Q: A tryptophan on one of the target's strands lies beside the tip of the binder, at the edge of a hydrophobic patch. The target is a ricin B lectin domain-containing protein from Rhizopogon, and the binder is a 63-residue minibinder.

Target: MSVALSLGPLSRGTMKITRSRGPFHLVVKDQLHHLVTLKCKSSGTYATINKDKNVAEGEKCEQKLQLLDLGNGQFVIHHHNENVSWILPQDEDWIQITAGPIPDKATNPEGYKQACWTFEPVATCL

Starting binder: MRIIIEMSKEEFKEIEKFVKKNKKEIVKRLKRRLKGMSEEELKNMSNEKLYLLFEILFGEPLQ

A model of the two together, with the target as the first chain:
Amino acid sequence: MSVALSLGPLSRGTMKITRSRGPFHLVVKDQLHHLVTLKCKSSGTYATINKDKNVAEGEKCEQKLQLLDLGNGQFVIHHHNENVSWILPQDEDWIQITAGPIPDKATNPEGYKQACWTFEPVATCL
Amino acid sequence: MRIIIEMSKEEFKEIEKFVKKNKKEIVKRLKRRLKGMSEEELKNMSNEKLYLLFEILFGEPLQ
Repeated sequence: MSVALSLGPLSRGTMKITRSRGPFHLVVKDQLHHLVTLKCKSSGTYATINKDKNVAEGEKCEQKLQLLDLGNGQFVIHHHNENVSWILPQDEDWIQITAGPIPDKATNPEGYKQACWTFEPVATCL
Repeated sequence: MRIIIEMSKEEFKEIEKFVKKNKKEIVKRLKRRLKGMSEEELKNMSNEKLYLLFEILFGEPLQ
């Protein structure tokens, strides 16, 4: 069974996630190429792309994710070398974020929207 | 689809101060880069959202 984001050894591999993904702490690692890391502070794991399993998962070691700027406030969250990006196949809670090629916007516009992400800041409460 | 980015209360305070001081330049640079967004859309964003976009796209936006 796949989960939206694996938390490694601190869970049974399942995390309840709302339709919003996160919260993560974002760090820019390479400003020129828009490489970032996303860390889930509650689990202590980093968001990664597992290209062999075609999923997003949480791991102990960071992975630099490339943000592809779409020019409209949205980004693709992409592997730094491979044509593999975060895709949310259904806009529902508890749906595994998958990793696959960016759908072609011209021939599959609905699939393309599933790979387009906004980054929404929130304050840490208490 | 939305990714939620957590910021501390201290970061929010520093971001508010920085963006308030530099908002015209931040919006100008973002408008030039983000051709799919209007100036009005950018001006209506929270200061934290403006900063996040600016940090992602420009890194060290203002010294």

How do they meet?

A: The binder's first strand pairs with target strands around that tryptophan, Trp117, while its third helix covers the target's Phe75 and Pro121. Nothing here is measured: structures and outcomes alike are computed predictions. Mutations are always in the binder, and the residues they contact are the target's.

Q: What do Phe12→Leu and Phe58→Arg do to the starting baseline?

A: Predicted affinity holds steady. Leu12 keeps Ala123 but loses Val122, and Arg58 rests against Gln31 instead of hydrogen bonding to it. Neither aromatic ring seems essential, and the baseline stays.

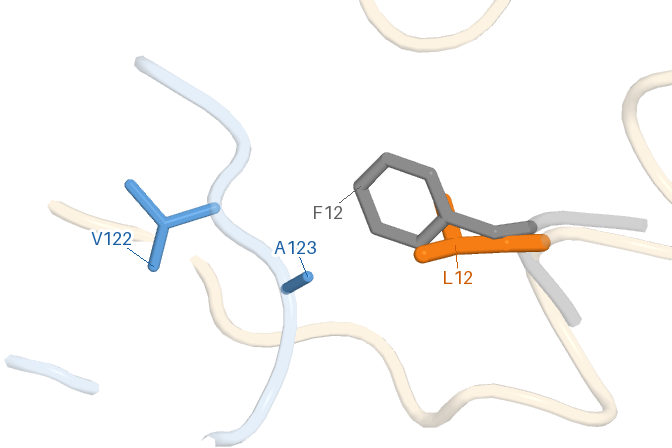
Phe12→Leu beside Val122 and Ala123, with the old side chain gray, the new one orange and target residues blue. Here and below, any dashes link polar atoms that lie close in one sampled model; the text follows the consensus of the predictions, so the two can differ.

Q: And Arg2→Lys with Leu52→Ile?

A: Binding is predicted to be about the same, so neither is kept. Lys2 still lies against Glu120, though a backbone bond to Arg21 goes. Ile52 covers Phe119 and Pro121 as leucine does.

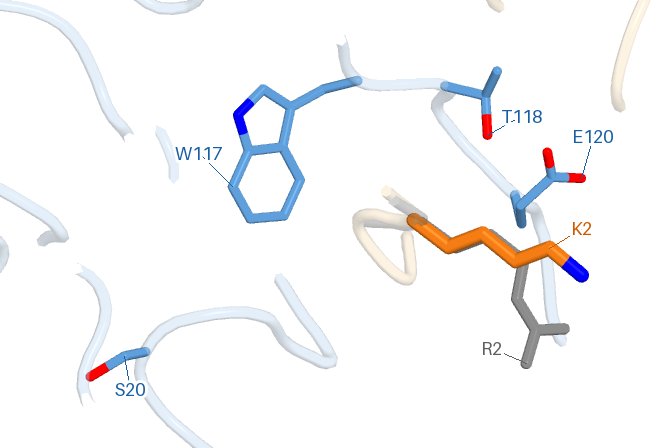
Arg2→Lys near the target's Thr118 and Glu120.

Q: What about Ile5→Phe and Phe58→Tyr?

A: Predicted affinity falls sharply. Phe5 adds Phe24 and Leu38 to its contacts, but the binder's Ile3 loses Ile77, and Tyr58 only grazes Gln31. The ring at 5 may crowd the paired strands.

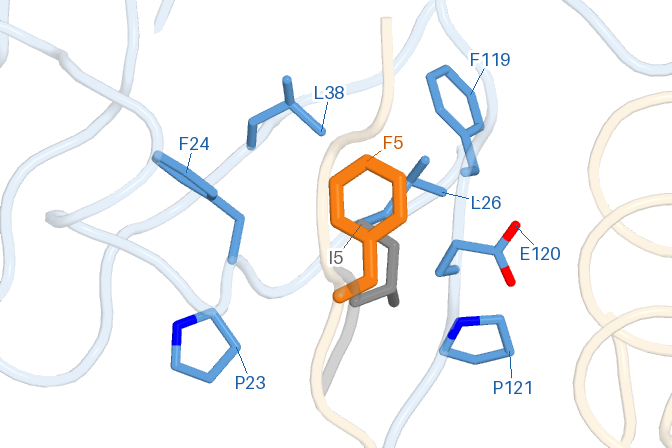
Ile5→Phe among the target's Phe24, Leu26, Leu38 and Phe119.

Q: Ile5→Tyr together with Glu6→Tyr?

A: These are expected to hurt badly. No reliable pose emerges, so the new contacts are unknown. Ile5 normally sits against Leu26 and Phe119, a greasy spot that may reject a large ring with a hydroxyl.

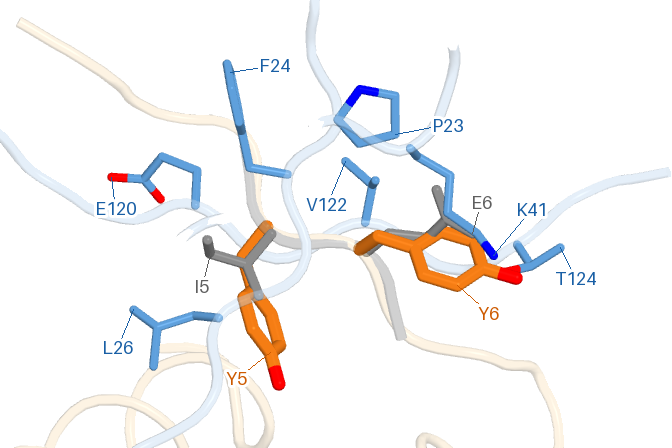
Ile5→Tyr and Glu6→Tyr with the target's Phe24, Leu26 and Lys41.

Q: How do Met1→Gly and Gly36→Lys fare?

A: The pair is predicted to improve binding and becomes the baseline. Gly1 gives up methionine's contacts with Leu88, Asp91, Gln114 and Trp117 but retains the backbone bonds to Cys116 and Thr118. Lys36 adds packing against Gly71 and Asn72, despite the nearby positive charge of the target's Lys105. Either mutation could be responsible.

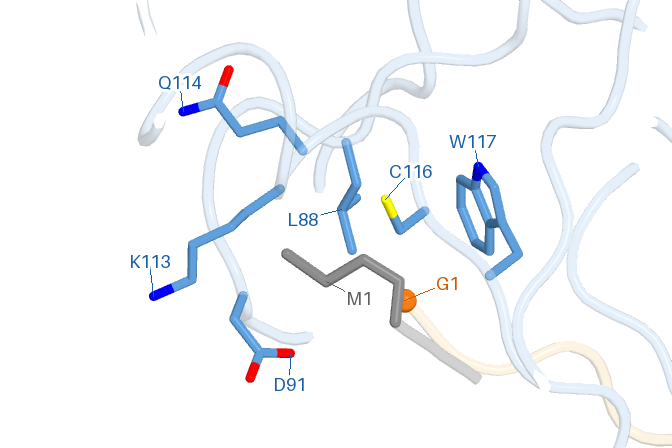
Met1→Gly near the target's Leu88, Gln114 and Trp117.

Q: Next, Ile3→Phe and Glu11→Asp?

A: A large drop in affinity is predicted. Phe3 trades Ile77 for Leu38, Asp11 loses a faint touch on His25, and the binder's hydrogen bonds to Thr124 disappear. A rigid ring may fit poorly between Phe24, Trp86, Trp117 and Phe119.

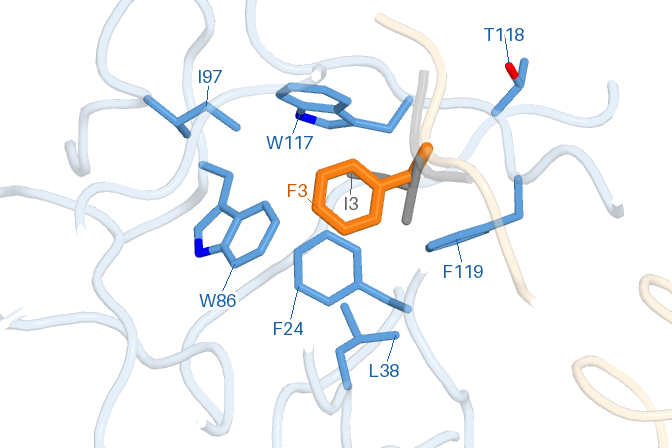
Ile3→Phe among the target's Phe24, Trp86, Trp117 and Phe119.

Q: What happens with Gly1→Trp and Ile3→Met?

A: They are predicted to impair binding. Trp1 spreads over Leu88, Asp91 and Trp117 and adds hydrogen bonds, while Met3 keeps isoleucine's partners. The contacts alone don't explain the loss.

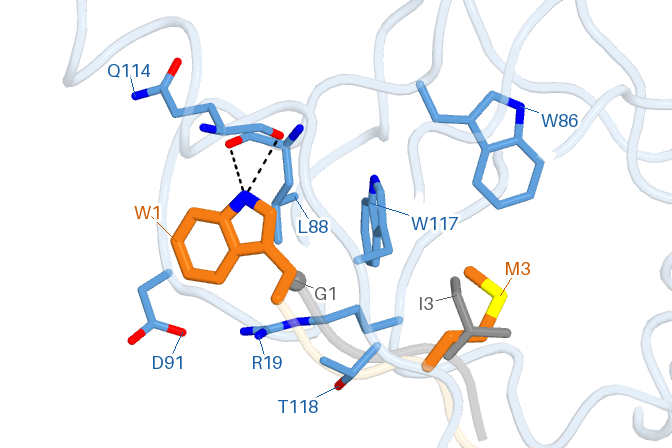
Gly1→Trp and Ile3→Met near the target's Trp86, Leu88 and Trp117.

Q: And Ile3→Leu with Glu55→Arg?

A: Little change is expected, and the baseline stands. Leu3 loses Ile77 but still meets the pocket's aromatic residues, so a similarly sized aliphatic chain seems acceptable. Arg55 reaches the backbone of Leu26 with a hydrogen bond that glutamate lacks.

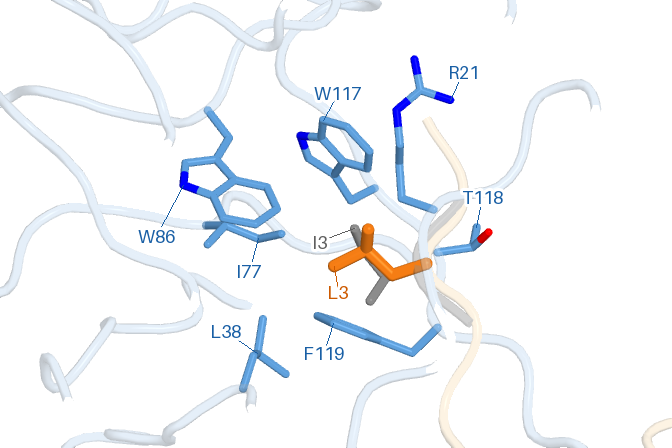
Ile3→Leu beside the target's Ile77, Trp86 and Phe119.

Q: What follows from Ile4→Phe and Lys36→Gly?

A: Predicted affinity stays level, so neither carries forward. Phe4 adds Glu120 to its contacts with Pro23 and Val122. Gly36 loses the side-chain packing but keeps its backbone bond to Gly71. This hints that Gly1 drives the earlier gain, unless Phe4 is compensating here.

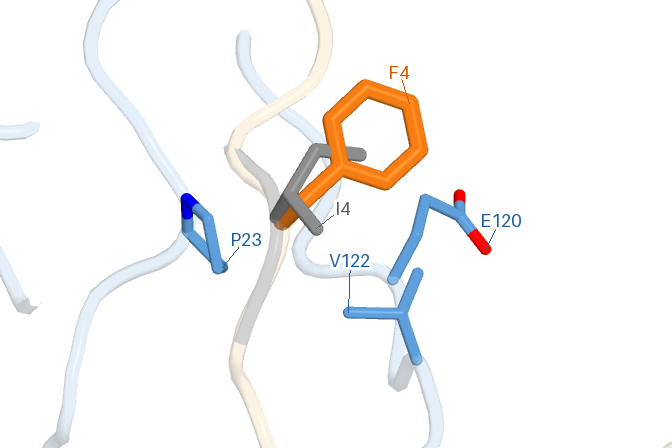
Ile4→Phe beside the target's Pro23, Glu120 and Val122.

Q: Gly1→Met and Leu34→Tyr?

A: Together they are expected to hurt greatly. Met1 regains its original contacts and Tyr34 hydrogen bonds to Asp69, but the binder's Lys36 loses Gly71 and Asn72. Tyrosine may push that binder loop away, though the methionine could also contribute.

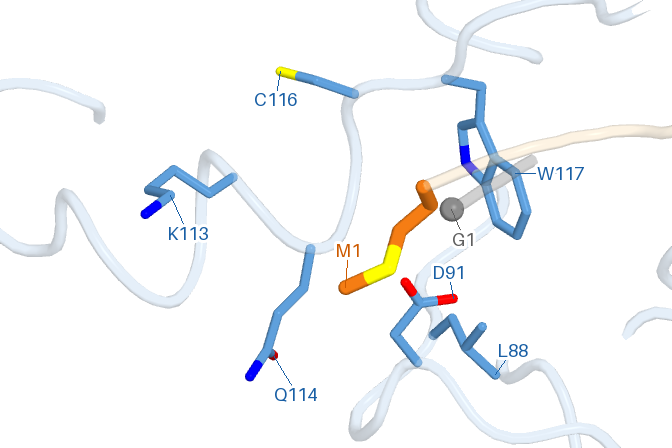
Gly1→Met near the target's Leu88, Asp91 and Trp117.

Q: What about Ile5→Phe, now with Lys9→Glu?

A: Predicted affinity falls. Phe5 swaps Phe24 for Ile17, and the binder's Glu6 loses its backbone bond to Phe24. Glu9 gives up lysine's contact with Leu126. Again, a ring at 5 seems to disturb strand pairing.

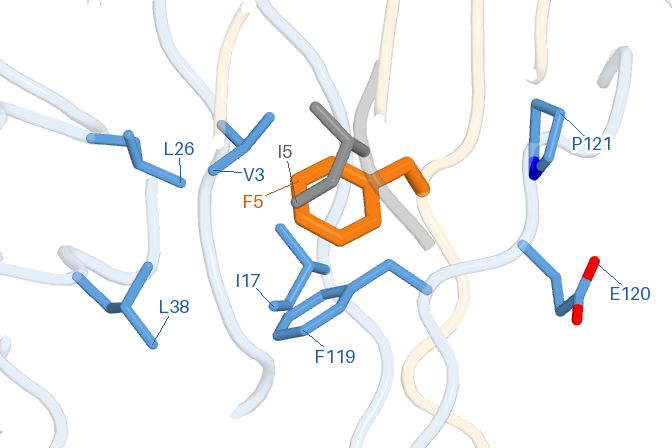
Ile5→Phe among the target's Ile17, Leu26 and Phe119.

Q: And Phe12→Tyr with Lys35→Arg?

A: No real difference in binding is predicted, and neither is adopted. Tyr12 keeps Ala123 and loses Val122, while Arg35 brushes Gly71 as lightly as lysine does. Both positions look peripheral.

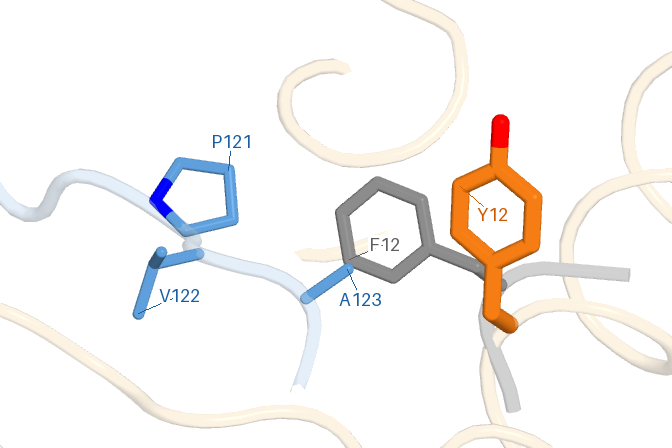
Phe12→Tyr beside the target's Val122 and Ala123.

Q: How about Glu6→Tyr and Glu55→Lys?

A: Predicted affinity rises, and both join the baseline. Tyr6 gives up a hydrogen bond to Thr124 but lies against Pro23 and Lys41. Lys55 contacts Val28 and donates a hydrogen bond to the Leu26 backbone, which glutamate cannot do. The credit can't be divided, but Tyr5 now looks the likelier cause of the double tyrosine's poor showing.

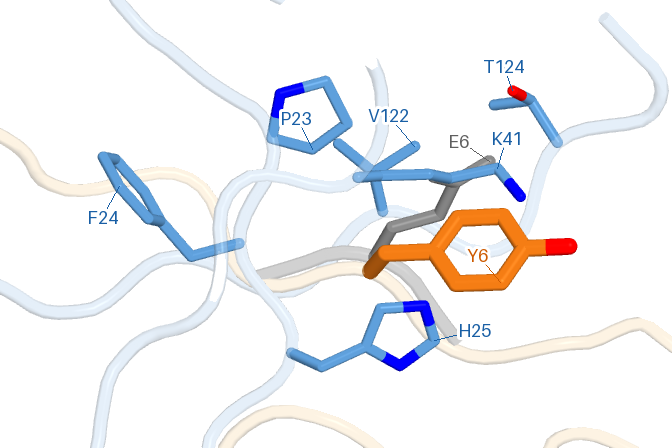
Glu6→Tyr near the target's Pro23, Lys41 and Thr124.

Q: What do Ile3→Lys and Leu52→Met do?

A: They are predicted to impair binding severely. The pose shifts, Lys3 leaves the aromatic pocket for Leu88, Lys113 and Gln114, and the binder's Gly1 loses its backbone bonds. Met52 keeps Phe119 and Pro121, so the cost of burying a charge at 3 is the likelier cause.

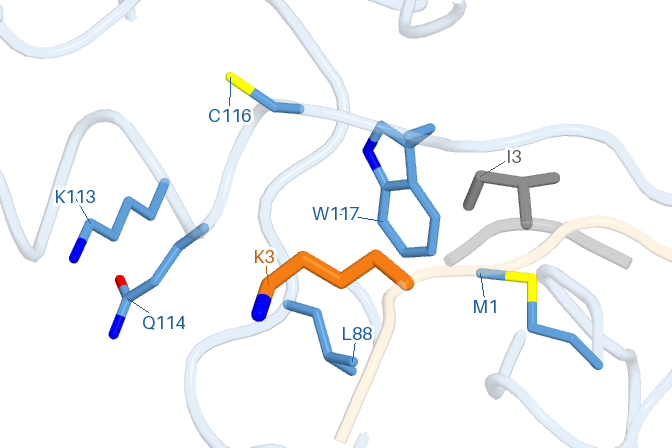
Ile3→Lys near the target's Leu88, Lys113 and Gln114, with the old binder laid onto the new pose.

Q: Lys36→Gln with Leu57→Arg?

A: This step is expected to hurt. Gln36 keeps lysine's partners and adds a hydrogen bond to the Leu70 backbone, and Arg57 forms a salt bridge with Asp69. Those gains may not repay placing a charge against Phe75, where leucine sits.

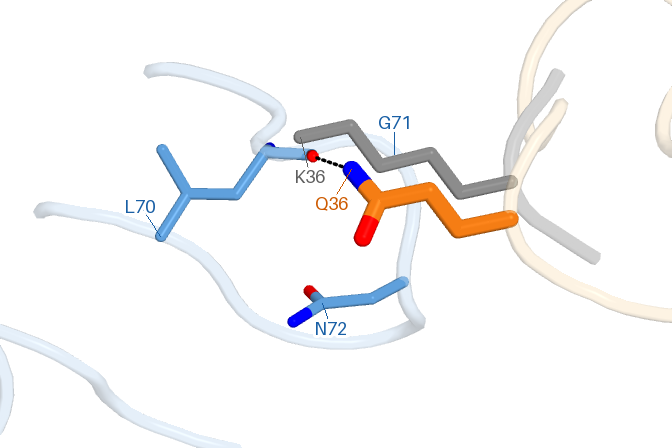
Lys36→Gln beside the target's Leu70, Gly71 and Asn72.

Q: And Tyr6→Phe with Lys55→Ala?

A: Affinity is predicted to fall. Phe6 keeps tyrosine's contacts and adds His25, whereas Ala55 loses the bond to Leu26 and scarcely reaches Val28. That points toward position 55, though the missing hydroxyl could matter too.

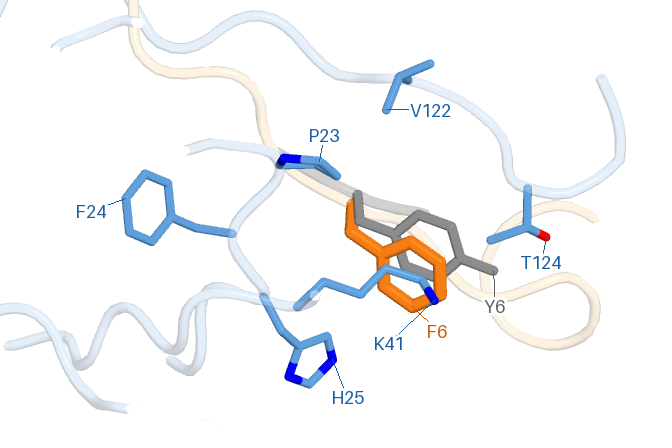
Tyr6→Phe near the target's Pro23, His25 and Lys41.

Q: What comes of Met37→Phe and Leu52→Gln?

A: The combination is predicted to impair binding. Phe37 adds Gly73 to its Asn72 contact, but Gln52 only skims Phe119 and Pro121. A polar amide probably covers those nonpolar rings less well than leucine.

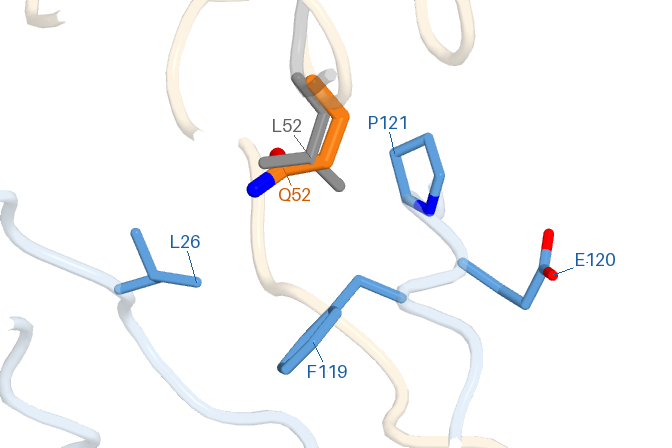
Leu52→Gln beside the target's Leu26, Phe119 and Pro121.

Q: Lys36→Ile and Ile56→Ala?

A: Predicted affinity drops. Ile36 preserves the Gly71 and Asn72 contacts. Ala56 retains only Phe75, losing Leu26, Leu67, Phe119 and a backbone hydrogen bond to His34, which probably leaves the hydrophobic patch underfilled.

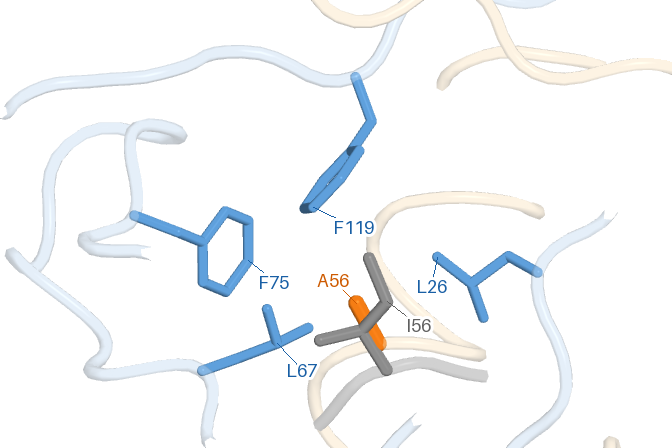
Ile56→Ala among the target's Leu26, Leu67, Phe75 and Phe119.

Q: What about Gly1→Ile and Lys55→Leu?

A: A steep fall in affinity is predicted. Ile1 adds contacts with Leu88, Gln114 and Trp117, but the binder's Ile3 loses Ile77. Leu55 keeps Val28 but cannot hydrogen bond to Leu26. Bulk at the tip and the lost bond are both plausible causes.

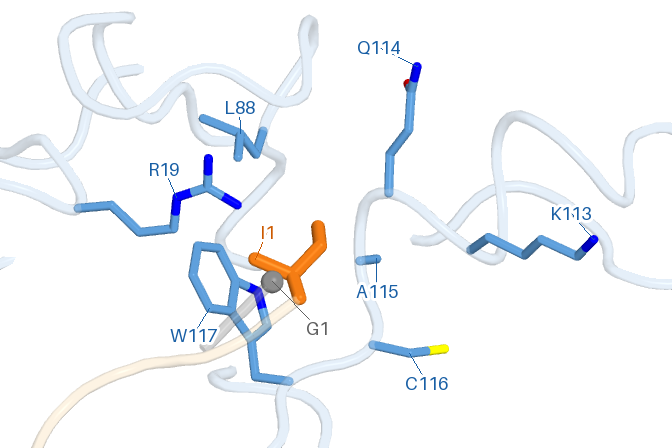
Gly1→Ile near the target's Leu88, Gln114 and Trp117.

Q: Which design comes out best overall?

A: The baseline carrying Met1→Gly, Glu6→Tyr, Gly36→Lys and Glu55→Lys, which is predicted to bind better than the start, with a confidently modelled interface.

Final binder: GRIIIYMSKEEFKEIEKFVKKNKKEIVKRLKRRLKKMSEEELKNMSNEKLYLLFKILFGEPLQ

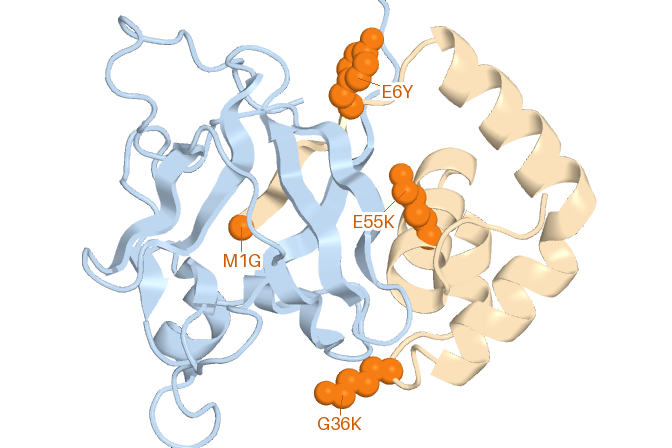
The final complex, with the target pale blue, the binder pale orange and side chains that differ from the start as orange spheres.

Q: What does this target want from a binder?

A: The predictions favor a strand whose backbone pairs with the target's Phe24 and its stretch from Cys116 to Val122. On that binder strand, they favor glycine at 1, isoleucine or leucine at 3, isoleucine at 5, and tyrosine at 6 against the target's Pro23 and Lys41.

On the binder's helix, they favor aliphatic side chains at 52, 56 and 57 over the target's Leu26, Phe75, Phe119 and Pro121, with lysine at 55 reaching the Leu26 backbone. Binder positions 2, 12, 35 and 58 look more forgiving.

They disfavor bulk at 1, rings at 3 or 5, charge at 3 or 57, a polar residue at 52 and a small one at 56. Because mutations come in pairs, each preference is an inference, but added contacts repeatedly fail to raise predicted affinity, so fit appears to matter more than size.